Target, a bacterial ferredoxin (possibly one domain of it): MPHQQYQTSIDAAIHCAYECEHCADQCLGSMPECARLCRDCAQICWAIASFMSRGSRFIPNVVRACIDICEACAAECEQHDSPHCQNCAKACRQAVEEYRKIADIAAARA

Starting design, a 78-residue minibinder: SREARYQRAVAMGYEVLSGFVEKFAASAGMSFEEKEERYRAYKEMRSKLQAFEDDPGARDPDDVYDEFAAFGEKHLRN

The two are predicted to dock like this:
């Protein structure tokens, strides 16, 4: 069961995606750069969760993009004092920790 | 055997979680309120599965299977 194998990483991705959706919704109209980055991050985190759930051979390819996007989103959100921005940044940093483990395993097997 | 029934119930739990994940991935046009509702349901299902795995002797695996299947039917048919 691929989902079971990836459960910890999927949990982090789903949490990050949700927090980024909330943050994007709250930032709309007031902090447009934050909203755009959070929307990008949410969409890629929903996607990588589904790839991990199926055990896709393309997880390494997508997870590298996820790291870049989540780091950019976290850096933007950390500049703002709002709770939704701070929560999103923390979730993004936690998700990157999980994504890096997957990327490191893939690099070692290459 | 009880081990086989346990594994069947756990597999159903992960099938339901996988269904939520696919719904999230297919969520173009979904309102934030709908995403929030599905996220809360995902967390509830995740908690139910964890509780069963942490104490597998506390409940009949066939009853747990039925609960997980019913949870998926309730929350994933939309």
């Amino acid at each position: 069961m691929p989902h079971q194998q990836y459960q910890t990483s999927i949990d982090a991705a789903i949490h990050c995606a949700y927090e980024c959706e909330h943050c994007a919704d709250q930032c709309l109209g007031s902090m447009p750069e934050c909203a755009r980055l959070c929307r990008d991050c949410a969409q890629i985190c929903w996607a990588i969760a589904s790839f991990m759930s199926r055990g896709s051979r393309f997880i390494p390819n997508v997870v590298r993009a996820c790291i870049d996007i989540c780091e950019a989103c976290a850096a933007e959100c950390e500049q703002h004092d709002s709770p939704h921005c701070q929560n999103c940044a923390k979730a993004c940093r936690q998700a990157v920790e999980e994504y890096r483990k997957i990327a490191d395993i893939a690099a070692a097997r290459a | 055997s009880r081990e086989a029934r346990y594994q069947r119930a756990v597999a159903m739990g992960y099938e339901v979680l996988s269904g939520f994940v696919e719904k999230f991935a297919a969520s173009a046009g979904m309102s934030f309120e709908e995403k929030e509702e599905r996220y809360r349901a995902y967390k509830e299902m995740r908690s139910k599965l964890q509780a069963f795995e942490d104490d597998p002797g506390a409940r009949d695996p066939d009853d747990v299977y039925d609960e997980f299947a019913a949870f998926g039917e309730k929350h994933l048919r939309n």

The site is almost entirely helical. The binder's first helix lies against the target's N-terminal residues and the patch from Trp46 to Arg54, while its second follows the target from Gln7 to His22. Target Ile14 sits between them, touched by both.

All structures and outcomes here are computed, with a modelled interface standing in for an experiment. Each variant is built on and compared with the baseline, the best design so far.

What happens with R46M, in the binder's second helix?

Prediction: Binding is about the same. Binder Arg46 lies against target Gln7 and Asp11 and forms a salt bridge with the aspartate. Methionine keeps the packing without the charge, and binder Lys43 pairs with Asp11 instead, which may compensate. The baseline stays.

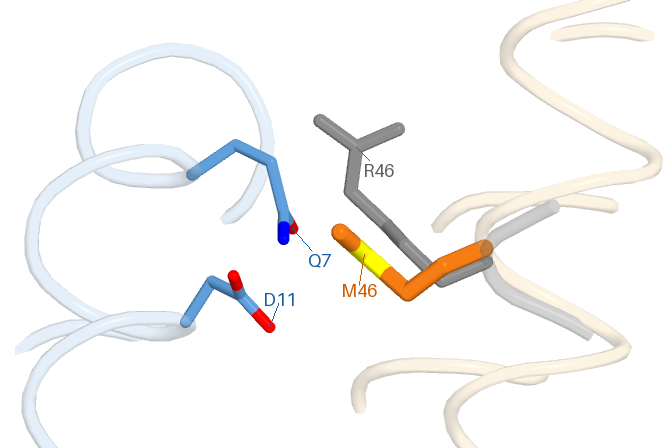
R46M beside target Gln7 and Asp11, with the old side chain gray, the new one orange and target residues blue. The close-ups each come from a single predicted structure, whose polar contacts are dashed; only those that persist from model to model count as bonds in the text.

How does V21I/F32L fare, with one replacement in each contacting helix?

Prediction: The pair is predicted to weaken binding. The larger Ile21 trades target Ile14 for Ile10, and nearby binder Ser18 loses its hold on target His3 and Ser53. Leu32 reaches target Asp25 but gives up Tyr18, which the phenylalanine ring touched. Either replacement could be responsible.

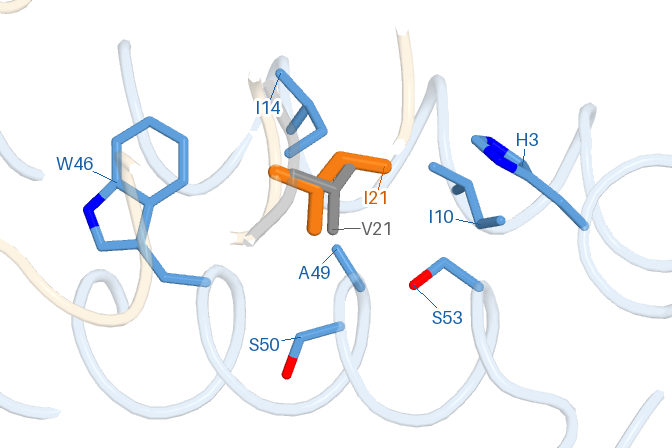
V21I among target Ile10, Ile14, Ala49, Ser50 and Ser53.

What does F24V do in the first helix?

Prediction: Modelled binding is essentially unchanged. Binder Phe24 spans target Ile14 and Trp46, whereas valine reaches only Trp46. Small shifts elsewhere, including a new hydrogen bond from binder Tyr42 to target His3, may offset the loss. Phe24 stays in the baseline.

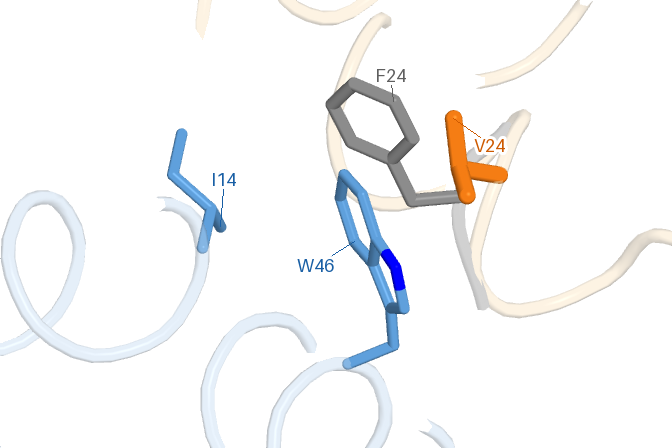
F24V with target Ile14 and Trp46.

What follows from S18A/F32L/K35L/Y39Q?

Prediction: This variant is predicted to diminish binding. Alanine cannot make binder Ser18's hydrogen bond to target Ser53, and Leu35 touches target Glu21 and Trp46 but forfeits lysine's salt bridge to Glu21. Leu32 again leaves target Tyr18, while Gln39 keeps that tyrosine but loses target Ile14 and His15. The blame cannot be divided among them.

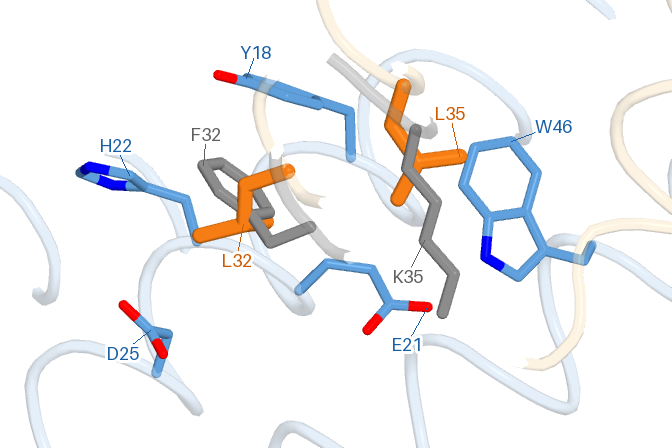
F32L and K35L near target Tyr18, Glu21, His22, Asp25 and Trp46.

And F24A, back in the first helix?

Prediction: Alanine is predicted to weaken binding. Like valine, it touches target Trp46 and misses Ile14, so the partners alone do not explain the difference. Its lone methyl group probably buries too little hydrophobic surface, where valine still buries enough.

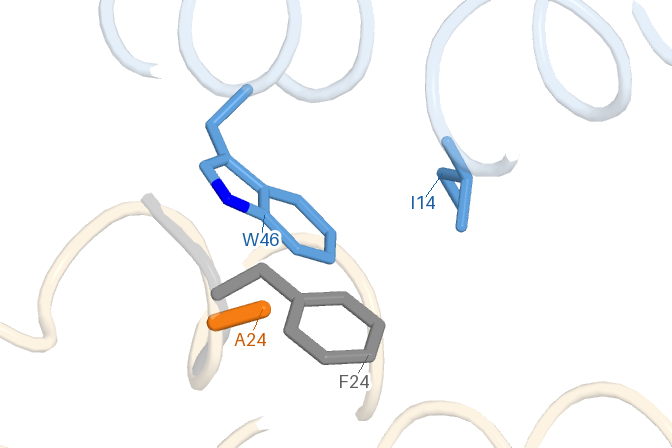
F24A with target Ile14 and Trp46.

What about A4R, near the binder's N-terminus?

Prediction: A4R is predicted to boost binding, and it enters the baseline. Neither alanine nor arginine makes steady contact with the target, so contacts do not account for the gain. An effect on the binder's helix or overall charge is possible.

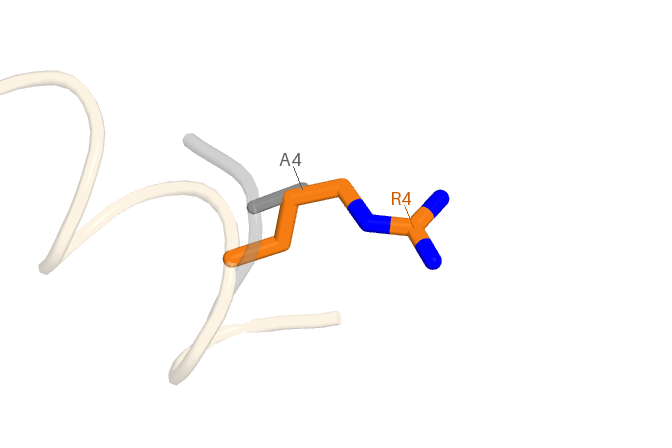
A4R, with no target residue close enough to be drawn.

How does the interface respond to E15M/S18G/E36R/Y39D?

Prediction: Together they are predicted to weaken binding greatly. Gly18 loses the hydrogen bond to target Ser53, and Arg36 here loses glutamate's hydrogen bond and packing with target Tyr18. Asp39 keeps Tyr18 but not target Ile14 or His15, plausibly because a short, charged side chain is a poor substitute for a ring beside isoleucine. Binder position 15 barely reached the target to begin with.

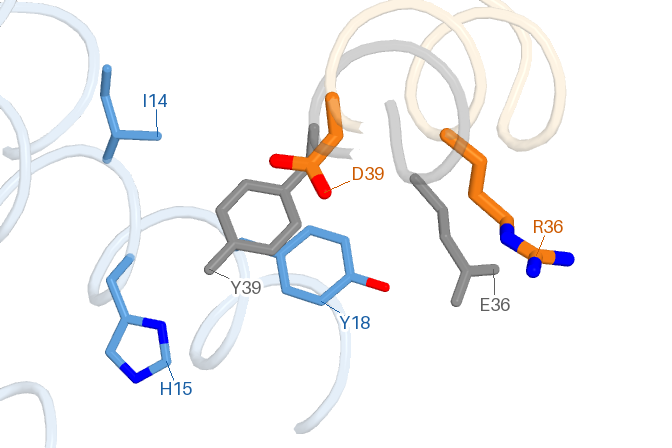
Y39D and E36R near target Ile14, His15 and Tyr18.

What is the effect of S18Y in the first helix?

Prediction: The replacement is predicted to diminish binding. The new tyrosine hydrogen-bonds to the backbone of target His3 and rests on Ser53, but serine's hydrogen bond to Ser53 is gone. Binder Leu17 and Val21 also lose contact with His3 and Ser53 respectively, suggesting that the rigid ring displaces its neighbors.

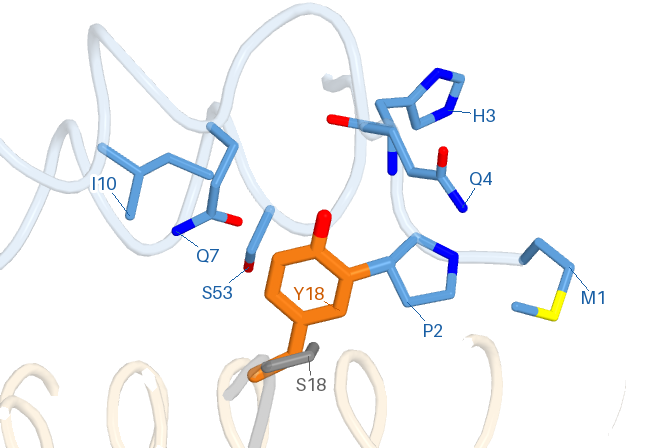
S18Y near target His3, Gln4, Gln7 and Ser53.

Where does E22Y/K35Y/R46K/E53D lead?

Prediction: The set is predicted to diminish binding sharply. The tyrosines remove the salt bridges from binder Glu22 to target Arg54 and from binder Lys35 to target Glu21, although Tyr35 packs against Glu21 and Trp46. Lys46 still pairs with target Asp11 but loses arginine's packing, and binder Tyr42 loses its hydrogen bond to Asp11. Binder position 53 has little contact either way. The lost charge pairs are a likely, though not isolated, cause.

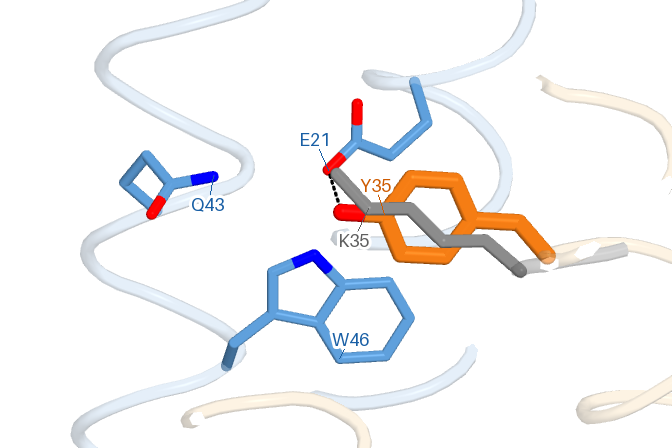
K35Y with target Glu21, Gln43 and Trp46.

What becomes of the complex with Y14M/F24V/F32E/Y42H?

Prediction: The variant is predicted to weaken binding severely, and it cannot be placed reliably on the target, so its contacts are unknown. The original rings covered target Gln4 and Gln7 (binder Tyr14), Ile14 and Trp46 (Phe24), Tyr18 to His22 (Phe32), and Gln7, Asp11 and Ile14 (Tyr42). F24V was tolerated alone, which points to the other replacements or their combined effect.

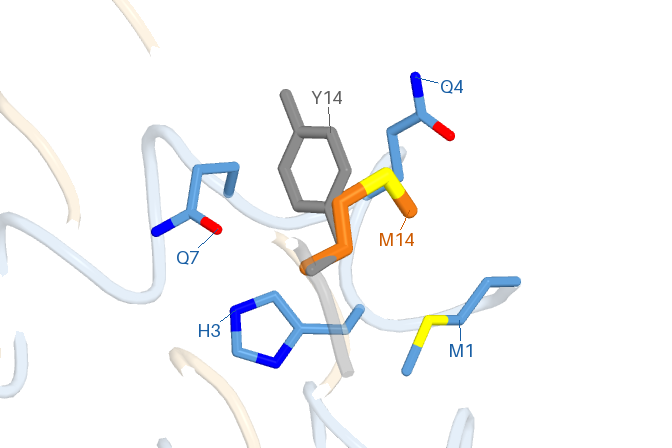
Y14M, with the variant laid onto the earlier design's pose, near target Met1, His3, Gln4 and Gln7.

Each replacement in V21I/F32L/K35R/R46K keeps its chemical class, so what results?

Prediction: A large loss of binding is expected. Arg35 and Lys46 preserve the salt bridges to target Glu21 and Asp11, and Ile21 adds target His3. However, Leu32 only grazes the target, binder Ser18 again loses His3 and Ser53, and binder positions 42 and 46 both let go of target Gln7. Matching charge and greasiness apparently does not ensure a matching fit.

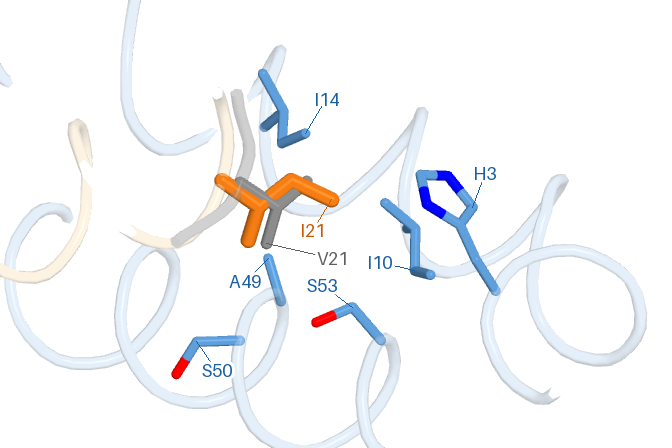
V21I among target His3, Ile14, Ala49, Ser50 and Ser53.

What comes of S18K/V21T/E36R/G72A?

Prediction: This combination is predicted to strengthen binding and becomes the baseline. Lys18 lies against target Ser53, giving up His3 and serine's hydrogen bond. Thr21, similar in shape to valine, loses target Ile14 but keeps Ala49, Ser50 and Ser53, and now supplies a hydrogen bond to Ser53. A small hydroxyl side chain plausibly suits this serine-rich patch. Arg36 this time packs against and hydrogen-bonds to target Tyr18, as glutamate did. Ala72, away from the target, may steady the third helix. No single replacement can take the credit.

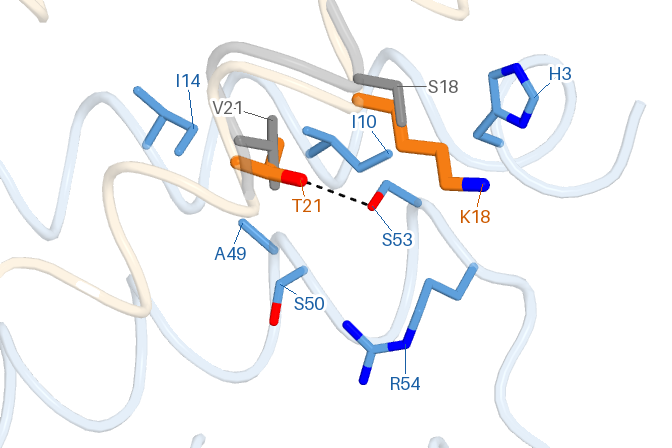
V21T and S18K near target His3, Ile14, Ala49, Ser50 and Ser53.

How does Y14N/K18D/E22Q/R46Y compare?

Prediction: It is predicted to weaken binding substantially. Asn14 keeps target Gln4 but loses His3 and Gln7, and Asp18 hardly reaches target Ser53. Gln22 exchanges the salt bridge with target Arg54 for hydrogen bonds to Ser50, Ser53 and Arg54, while binder Thr21 loses its bond to Ser53. Tyr46 resembles the tolerated methionine, keeping the packing while binder Lys43 pairs with target Asp11, so the first-helix replacements are the likelier culprits.

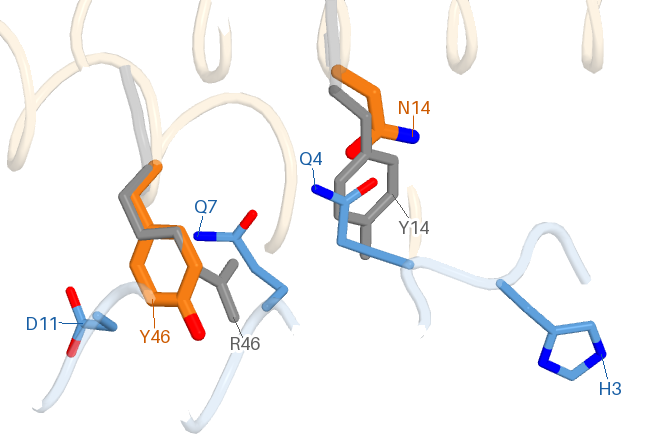
Y14N and R46Y with target His3, Gln4, Gln7 and Asp11.

What does A11E/M12A change in the first helix?

Prediction: The pair leaves computed binding about level and is not kept. Neither original residue steadily touches the target. Binder Glu11 gains a contact with target Met1, but that terminal residue may be too mobile to offer much.

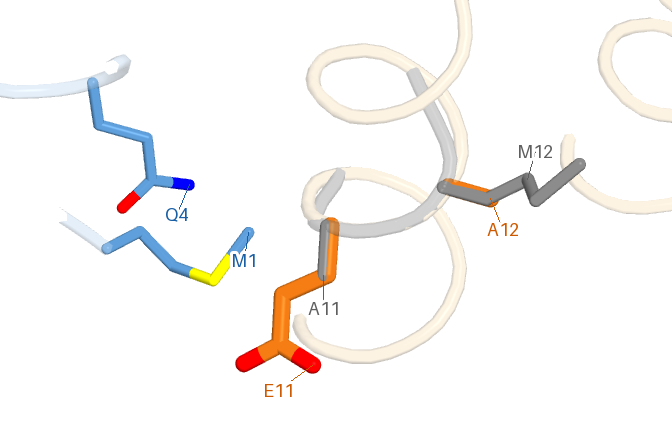
A11E and M12A near target Met1 and Gln4.

What happens with Y39F/Y42Q in the second helix?

Prediction: These replacements are predicted to diminish binding markedly. Phe39, lacking only the hydroxyl, keeps target Ile14 and Tyr18 but loses His15. Gln42 still touches Ile14 but makes neither of tyrosine's hydrogen bonds to target Gln7 and Asp11, and binder Thr21's bond to target Ser53 also disappears. The tyrosines seem to suit a surface that mixes hydrophobic and polar groups, though their shares are not separated.

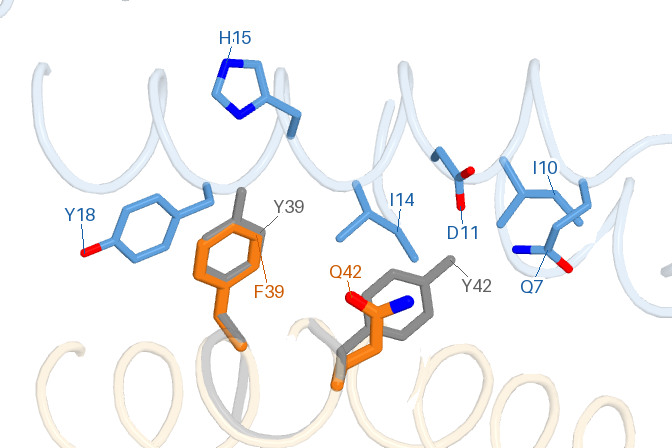
Y39F and Y42Q along target Gln7, Asp11, Ile14, His15 and Tyr18.

And G19E/R38L, one in each contacting helix?

Prediction: The pair is predicted to boost binding and joins the baseline. Neither position has a steady target contact before or after, so the explanation may lie within the binder. Glutamate favors a helix more than glycine does, and leucine may improve internal packing.

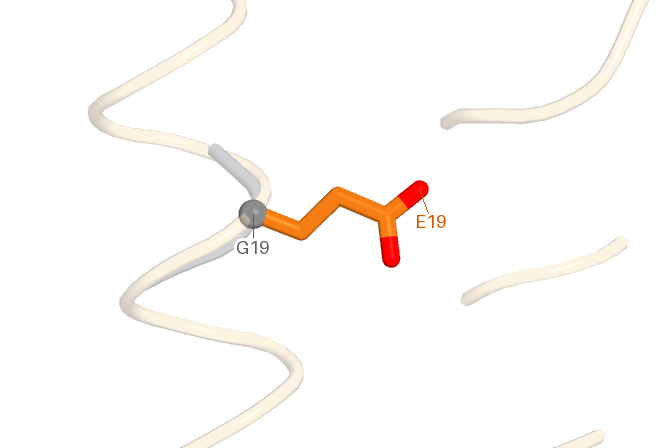
G19E, with no target residue close enough to be drawn.

What is the result of R36E/R46S?

Prediction: This variant is predicted to weaken binding. Glu36 makes the same packing and hydrogen bond with target Tyr18 as arginine. Ser46, however, loses target Gln7 and the salt bridge, and scarcely reaches Asp11. Since methionine was tolerated there, lost length may matter more than lost charge, although R36E could contribute.

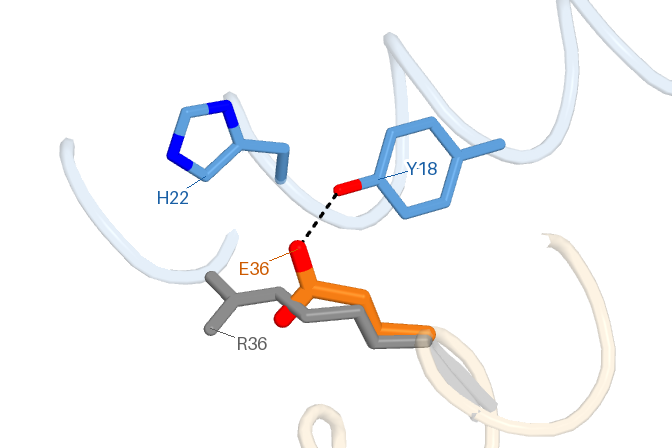
R36E with target Tyr18 and His22.

How about K18R/S27N, in the first helix and the loop after it?

Prediction: The two are predicted to diminish binding. Arg18 rests on target Ser53 as lysine did, and Asn27 trades serine's slight touch on target Trp46 for a hydrogen bond to Gln43. These contacts do not explain the decline.

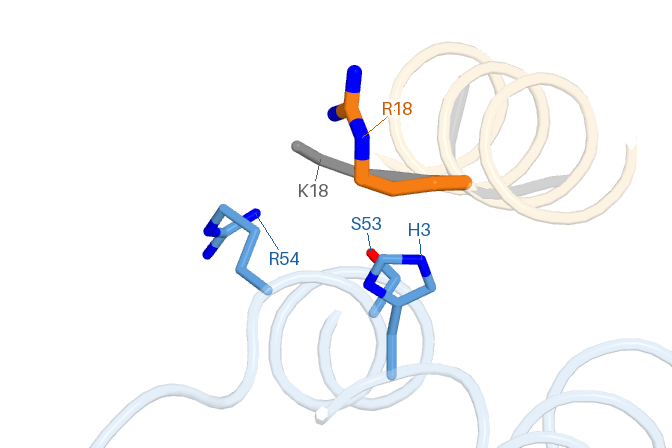
K18R near target His3, Ser53 and Arg54.

The best design overall carries A4R/S18K/G19E/V21T/E36R/R38L/G72A. It has a confidently modelled interface and is predicted to bind far better than the start.

Final sequence: SRERRYQRAVAMGYEVLKEFTEKFAASAGMSFEEKRELYRAYKEMRSKLQAFEDDPGARDPDDVYDEFAAFAEKHLRN

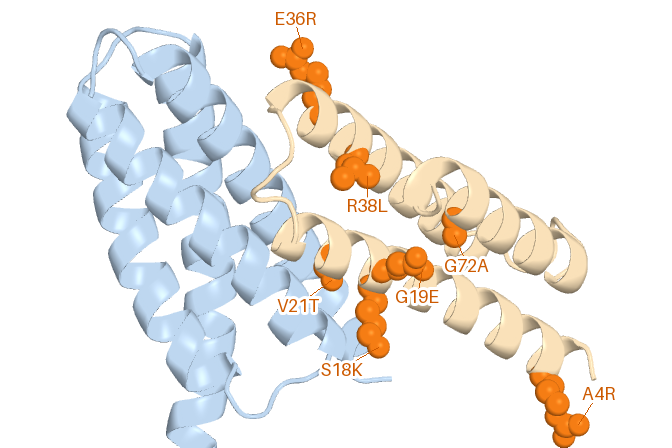
The whole final complex, with the target pale blue, the binder pale orange and side chains that differ from the start as orange spheres.

For this target, the predictions favor an aromatic framework on the binder: Tyr14 against target His3, Gln4 and Gln7, Phe32 against Tyr18, Glu21 and His22, Tyr39 across Ile14, His15 and Tyr18, and Tyr42 hydrogen-bonding to Gln7 and Asp11. Binder position 24 needs some hydrophobic bulk beside target Trp46, with phenylalanine or valine serving.

Around this framework, they favor salt bridges from binder Glu22 to target Arg54 and from binder Lys35 to target Glu21, plus a long side chain such as arginine or methionine at binder position 46. Binder Lys18 and Thr21 together suit target Ser53, and binder Arg36 can hydrogen-bond to target Tyr18. Positions outside the interface also deserve attention, as A4R and G19E/R38L show.

The predictions disfavor alanine at binder position 24, tyrosine at 18, and Ile21 combined with Leu32. They also disfavor replacing the framework rings or the charges at binder positions 22 and 35, though that evidence comes only from variants with several replacements.